The target is a CdiI immunity protein domain-containing protein from Streptomyces.

Target sequence: MARIEHFRNFFRVHLDLERGYENTGELRPTLLSFSDSYVKLIREGFEQIMADDAFGPDEYERLTDIEFPDRETLHTYLRDMYDYLFNGAPEQPMPPGY

Starting binder, an 84-residue minibinder: GLLRTYTLGGVTVFMIEPEGGNPFVKASVPEAEADAFAEKLAARARADYPDKRLTVYPHIAPDENGDVDKVVTYVFVYIRPRNQ

Modelled complex:
Amino acid sequence: MARIEHFRNFFRVHLDLERGYENTGELRPTLLSFSDSYVKLIREGFEQIMADDAFGPDEYERLTDIEFPDRETLHTYLRDMYDYLFNGAPEQPMPPGY
Amino acid sequence: GLLRTYTLGGVTVFMIEPEGGNPFVKASVPEAEADAFAEKLAARARADYPDKRLTVYPHIAPDENGDVDKVVTYVFVYIRPRNQ
Repeated sequence: MARIEHFRNFFRVHLDLERGYENTGELRPTLLSFSDSYVKLIREGFEQIMADDAFGPDEYERLTDIEFPDRETLHTYLRDMYDYLFNGAPEQPMPPGY
Repeated sequence: GLLRTYTLGGVTVFMIEPEGGNPFVKASVPEAEADAFAEKLAARARADYPDKRLTVYPHIAPDENGDVDKVVTYVFVYIRPRNQ
């Protein structure tokens, strides 16, 4: 529970409509500027929600003000974001329609 | 990327220069002091980078020891090109 709330705060602060997509490429360095334990907490949170059918578009929209059309599209985006943040993918993914 | 530090108003400020990305500065302060410190940090960044566009963001995260039960307010200033 406390762990998921830090993860939700990460989305609220960094991936909302106003902040998350203004200058792509800053998110990975920003995250990695925090402690290793925080980075691990965020990494594990991504892994948990990508395996969790209960996290869906309604919850994501409450955090970020960004509407996804369905769970599959959201989870594909989250997997792409995970790869950008943690697996060396070069570009931050963009949400549908902005 | 390069990490440098300086002190501003008794607060340690970290400057991060990512390889291939825009630099930014960050510092942690108590939440009640965050707005005032953000103004001070932005003023310092303006003096250091007069030809850049600055964007100031607050962020809540665990403290520097990584204790998830202890959160602090960070102030970030991103130093971005004057785009057009």

All structures and binding outcomes here are computed, not measured.

## Trial 1: positions 76 and 80

Changing the binder's F to D at position 76 and R to P at position 80 is predicted to destabilize the complex greatly. In the parent, meaning the best design so far, F76 rests against target T30 and F34, while R80 forms salt bridges with target E22 and E26 and a hydrogen bond with N23.

The variant cannot be placed reliably on the target, so its contacts are unknown. Aspartate brings charge to a largely nonpolar contact, and proline removes a positive charge and fits strands poorly. Either could be responsible, and neither is kept.

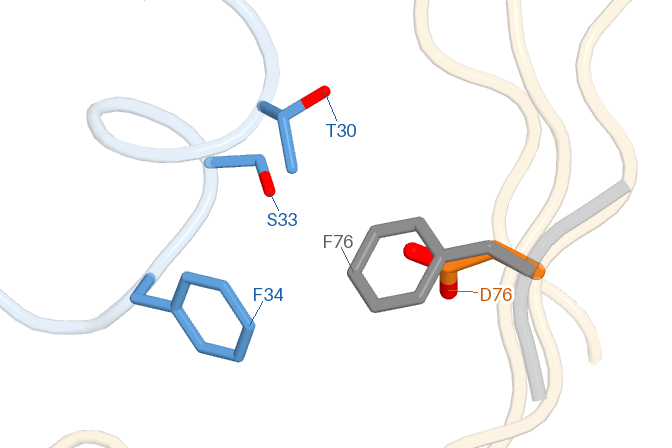
F to D at position 76, laid onto the parent's pose near target T30, S33 and F34, with the old side chain gray, the new one orange and target residues blue. The close-ups each come from a single predicted structure, whose polar contacts are dashed; the text goes by what most predictions agree on, which may be fewer bonds.

## Trial 2: positions 20 and 64

Two loop mutations, G to N at position 20 and E to D at position 64, together come out ahead in the prediction. N20 brushes target G25 and P29, where glycine has no lasting contact, and the shorter D64 gives up a faint contact with target S35. These small differences do not clearly explain the gain or show which mutation matters. Both enter the new parent.

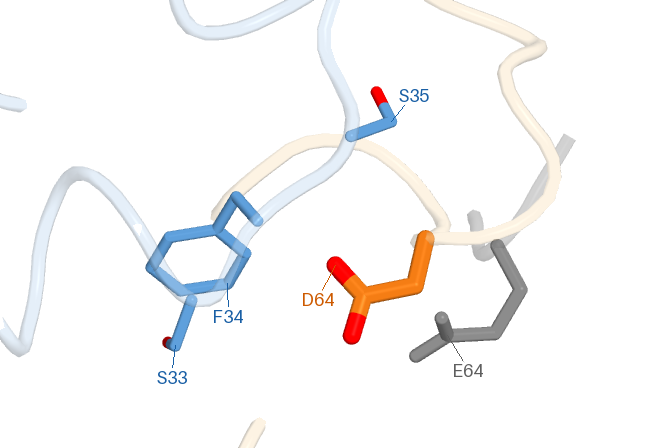
E to D at position 64, near target S33, F34 and S35.

## Trial 3: position 18

P to A at position 18 is predicted to be beneficial and is carried forward. Proline, in the second strand, lies against target P29; with alanine the binder shifts and this position meets target E26. Neighboring binder E19 gains a backbone-to-backbone hydrogen bond with target G25 and contact with R28, although binder N22 lets go of target E26. A smaller, less constrained residue may let the adjoining loop settle closer.

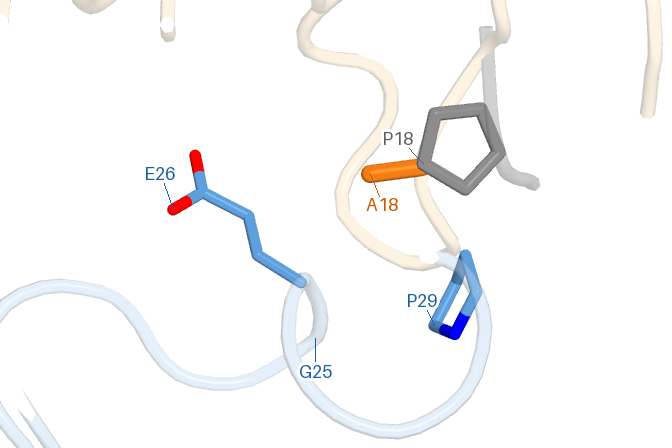
P to A at position 18, with the old binder laid onto the new pose beside target G25, E26 and P29.

## Trial 4: position 14

F to R at position 14 is predicted to be neutral. Neither side chain at this second-strand site touches the target consistently, which probably explains why so large a chemical change is tolerated. The parent keeps F14.

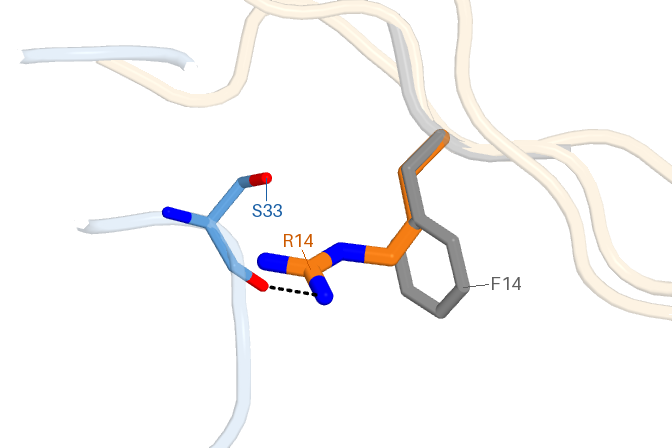
F to R at position 14, with target S33.

## Trial 5: position 26

With K to V at position 26, predicted affinity is about the same, and the parent stands. The third-strand lysine lies against target S33 and hydrogen-bonds to its backbone, whereas valine only grazes it. Elsewhere, backbone hydrogen bonds form to target S35 and S37 while those to N9 and M1 disappear, so gains and losses may cancel.

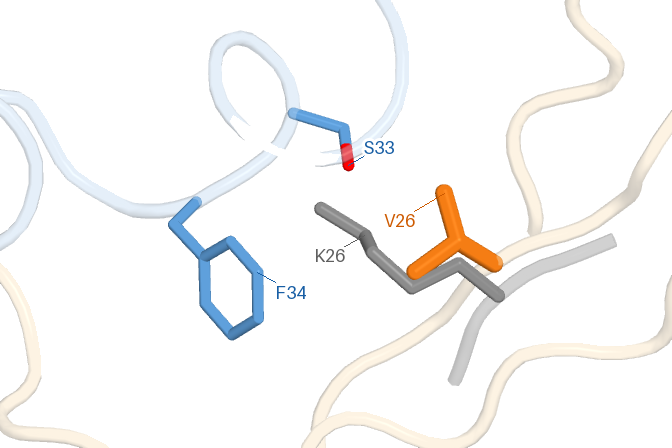
K to V at position 26, beside target S33 and F34.

## Trial 6: positions 24 and 80

Combining F to D at position 24 with R to N at position 80 is predicted to be strongly deleterious. In the parent, third-strand F24 covers target P29 and T30, and R80 pairs with two target glutamates. No trustworthy arrangement emerges for the variant, which is dropped. Losing either the nonpolar cover or the charge pairing could be costly.

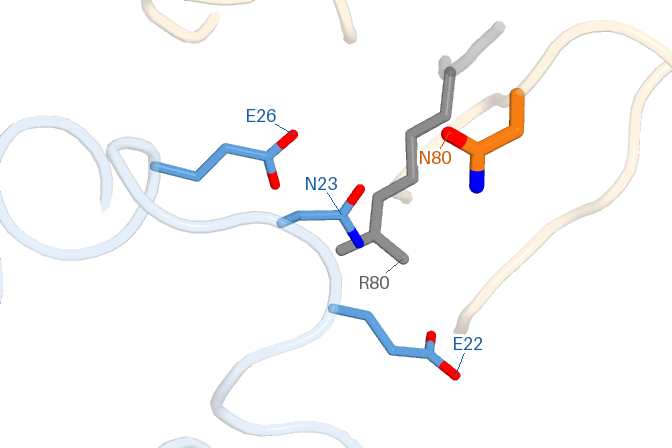
R to N at position 80, with target E22, N23 and E26.

## Trial 7: positions 59 and 68

H to S at position 59 with V to D at position 68 comes out far behind in the prediction. Fourth-strand H59 touches target F10, V13 and F34 and hydrogen-bonds to H14 and Y38; serine keeps only the H14 bond. Binder V68, in a loop, sits against target R3 and H6, with backbone hydrogen bonds to M1 and H6; aspartate merely skims A2 and H6. Both sites lose contacts, so their effects cannot be separated. The parent remains.

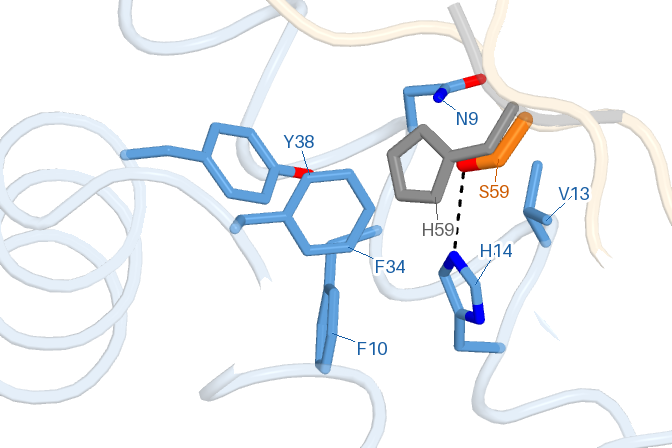
H to S at position 59, among target F10, V13, H14, F34 and Y38.

## Trial 8: positions 24 and 59

Predicted affinity is much lower with F to Y at position 24 and H to Y at position 59. Y24 trades nonpolar contact with target P29 and T30 for hydrogen bonds to their backbone. Y59 touches many target residues and still bonds to Y38, but loses the H14 bond, while binder V68 loses its bond to target M1. The bulkier side chains may disturb the fit despite making new contacts. Neither is kept.

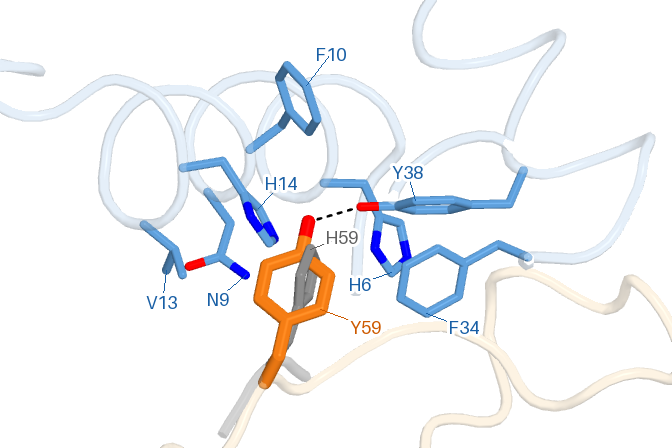
H to Y at position 59, among target N9, V13, H14, F34 and Y38.

## Trial 9: position 18

A to M at position 18 is predicted to destabilize the complex. Methionine reaches both E26 and P29 on the target, but binder F24 loses its contact with target P29 and T30. Since alanine also outranks proline, a small residue here seems to leave room for its neighbors to fit. A18 stays.

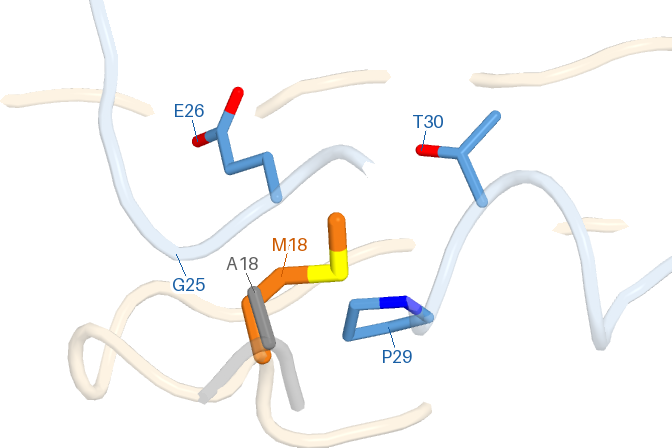
A to M at position 18, near target G25, E26, P29 and T30.

## Trial 10: position 68

V to E at position 68 is predicted to be highly deleterious and is discarded. Glutamate gains a salt bridge to target R3 but loses valine's contact with H6 and its backbone hydrogen bonds. Binder D69 also loses its bond to target M1. The charge pair apparently cannot replace a well-seated loop, which fits the contacts lost with aspartate in trial 7.

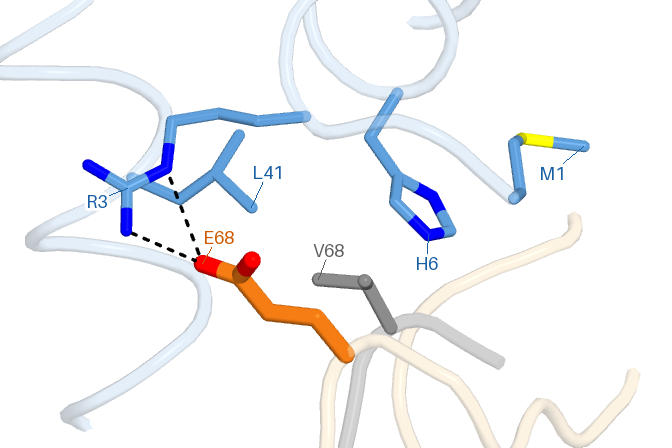
V to E at position 68, with target M1, R3, H6 and L41.

## Trial 11: positions 16 and 59

I to T at position 16 plus H to N at position 59 falls far behind the parent in the prediction. Second-strand position 16 has only marginal contact either way. N59 hydrogen-bonds to target N9 and H14 but lacks the ring's contacts with F10, V13 and F34. That loss is the likelier cause, though the pairing leaves it unproven. Both mutations are dropped.

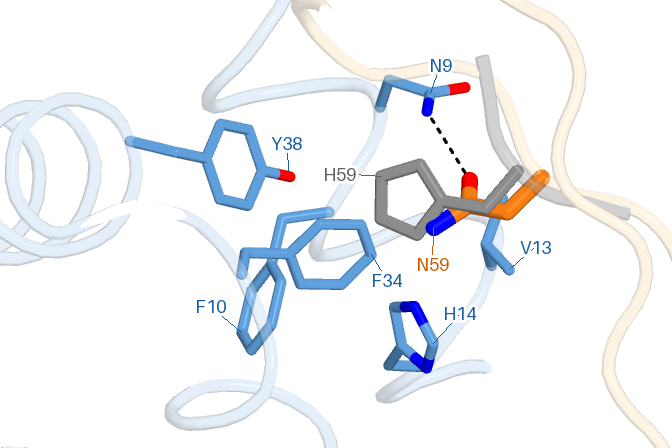
H to N at position 59, among target N9, F10, V13, H14 and F34.

## Trial 12: positions 76 and 84

F to R at position 76 and Q to K at position 84 together give much lower predicted affinity. R76 still lies against target T30 and F34, but binder H59 loses contacts with target F10 and H14. At the binder's end, K84 exchanges glutamine's hydrogen bond to target N23 for a glancing contact with E22. Charge in the nonpolar patch plausibly unsettles its surroundings, although K84 may contribute. The parent is unchanged.

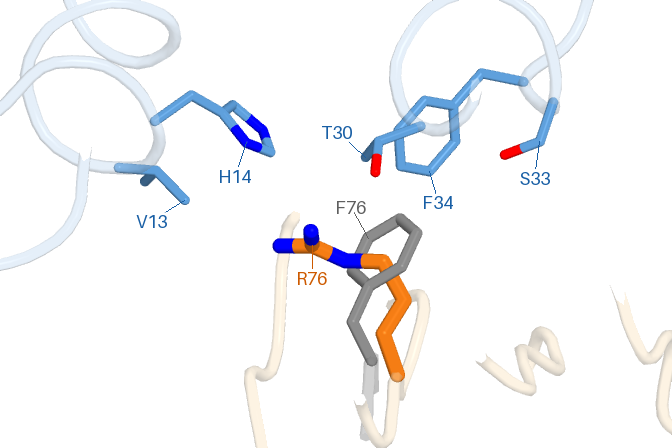
F to R at position 76, near target V13, H14, T30 and F34.

## Trial 13: position 60

I to H at position 60 is predicted to be deleterious, so I60 stays. Both residues hydrogen-bond to target N9 through their backbone, and the contacts do not explain the result. Isoleucine's preference for strands may help support the binder's fourth strand.

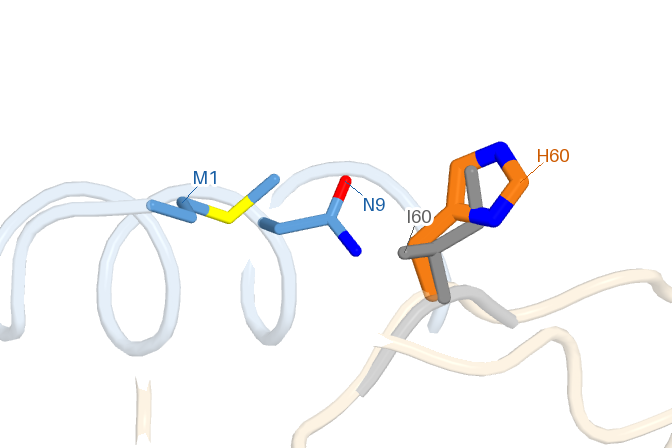
I to H at position 60, with target M1 and N9.

## Trial 14: position 58

P to H at position 58 comes out level in the prediction. Either residue at this fourth-strand site only skims target V13, suggesting that it contributes little to the interface. The parent retains proline.

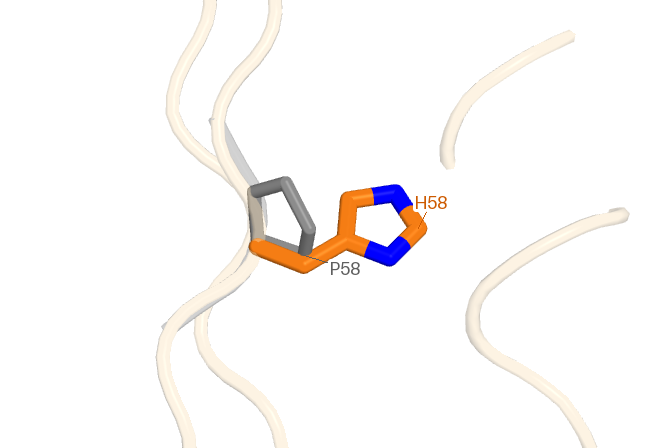
P to H at position 58, with no target residue close enough to draw.

## Trial 15: position 57

Y to I at position 57 is predicted to stabilize the complex, and this variant becomes the parent. Isoleucine preserves tyrosine's contact with target R19, while binder H59 and F76 both gain close contact with target H14. A compact, beta-branched residue may suit the fourth strand and help these neighbors settle, making the benefit indirect.

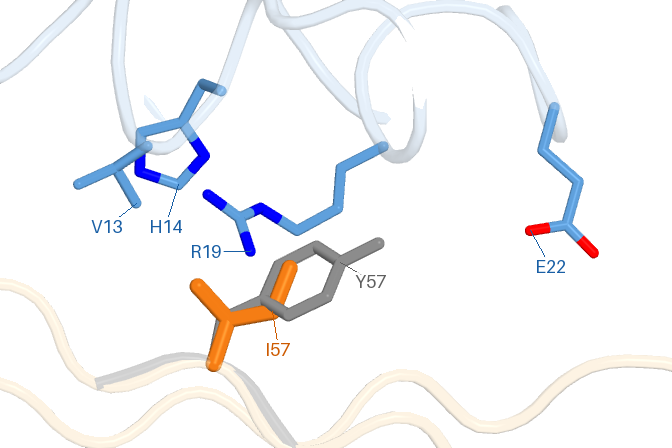
Y to I at position 57, near target V13, H14, R19 and E22.

## Trial 16: position 26

On the new parent, K to V at position 26 is again predicted to be neutral and is not adopted. Valine loses the hydrogen bond to target S33, while the backbone of binder P62 and D63 gains bonds to target S35 and S37. As in trial 5, the interface seems able to compensate.

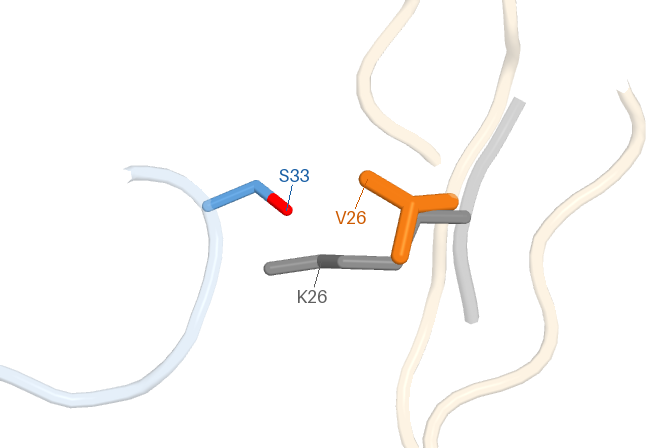
K to V at position 26, beside target S33.

## Trial 17: position 76

Predicted affinity is lower with F to Y at position 76. The fifth-strand ring still meets target T30 and F34 and adds a hydrogen bond to S33, but loses contact with H14. Burying a hydroxyl means stripping away its water, a cost the new bond may not repay. This agrees with the variants carrying charged residues here, and F76 is retained.

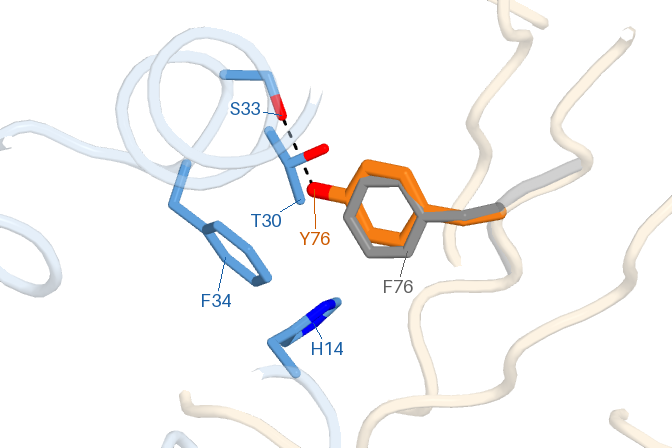
F to Y at position 76, among target H14, T30, S33 and F34.

## Trial 18: position 62

P to Y at position 62 is predicted to destabilize the complex severely. Fourth-strand proline nestles against target H6 and Y38. Tyrosine keeps both, reaches S37 and L41, and hydrogen-bonds to the target backbone, yet binder V68 loses its close contact with target H6. The large ring may crowd that loop, or proline's rigidity may matter more than added contacts. P62 stays.

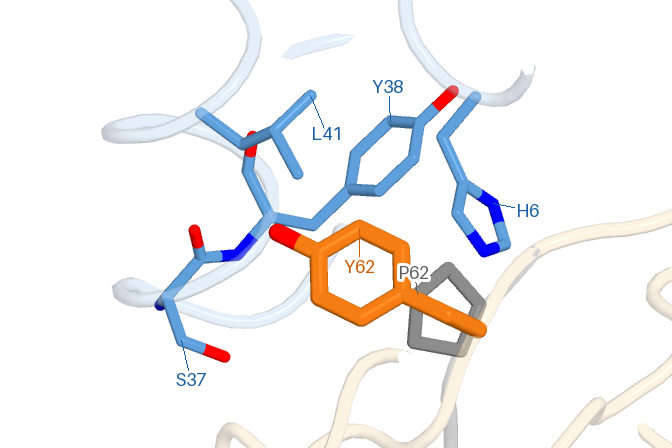
P to Y at position 62, with target H6, S37, Y38 and L41.

## Trial 19: position 53

R to F at position 53 leaves predicted affinity essentially unchanged. The fourth-strand arginine forms a salt bridge with target E22; phenylalanine makes no persistent contact, and binder R80 loses its own bridge to E22. Pairing with this glutamate seems to add little, perhaps because water competes for the charges. The parent keeps R53.

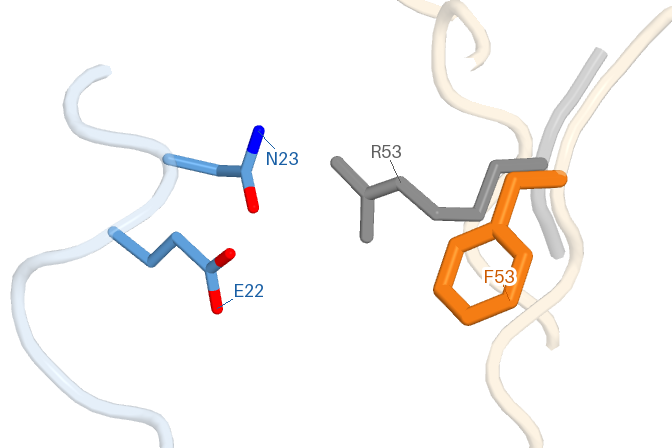
R to F at position 53, near target E22 and N23.

## The resulting design and the target's preferences

The best design overall is the variant from trial 15, with a confidently modelled interface and much higher predicted affinity than the start. It carries P to A at position 18, G to N at position 20, Y to I at position 57 and E to D at position 64.

Final sequence: GLLRTYTLGGVTVFMIEAENGNPFVKASVPEAEADAFAEKLAARARADYPDKRLTVIPHIAPDDNGDVDKVVTYVFVYIRPRNQ

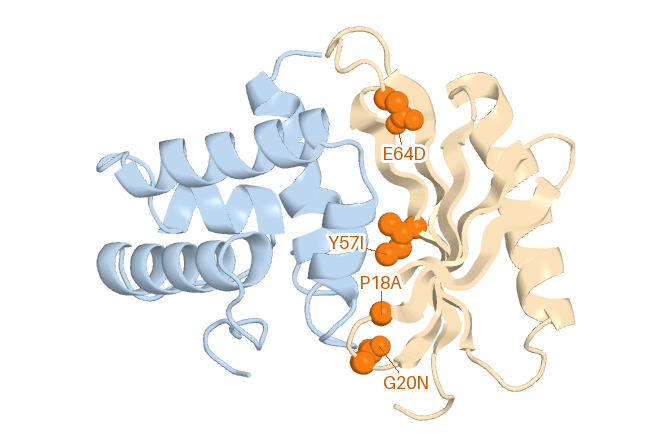
The final complex, with the target pale blue, the binder pale orange and side chains that differ from the start as orange spheres.

The predictions favor a binder that lays closely fitting strands across the target's helices. At the center, they prefer a nonpolar ring, F76, against target H14, T30 and F34, with binder Y74 also touching F34. Binder H59 combines ring contacts with hydrogen bonds to target H14 and Y38. Every variant replacing it falls far behind, though each carries a second mutation. Around target H6, the preference is for compact, nonpolar P62 and V68, and along the binder's fourth strand it is for isoleucine at positions 57 and 60.

Near target G25 to T30, the favored design has a small residue at position 18, beside a loop whose E19 and N20 hydrogen-bond to the target backbone. Binder F24 covers target P29 and T30, while binder Y78 and R80 meet target E26, although none of these three is tested alone. Binder positions 14, 26, 53 and 58 tolerate the mutations tried.

The predictions argue against acidic residues at position 68, polar or charged ones at 76, and extra bulk at 18 or 62. On this target, a new hydrogen bond or salt bridge is often not expected to make up for disturbing a snug nonpolar contact.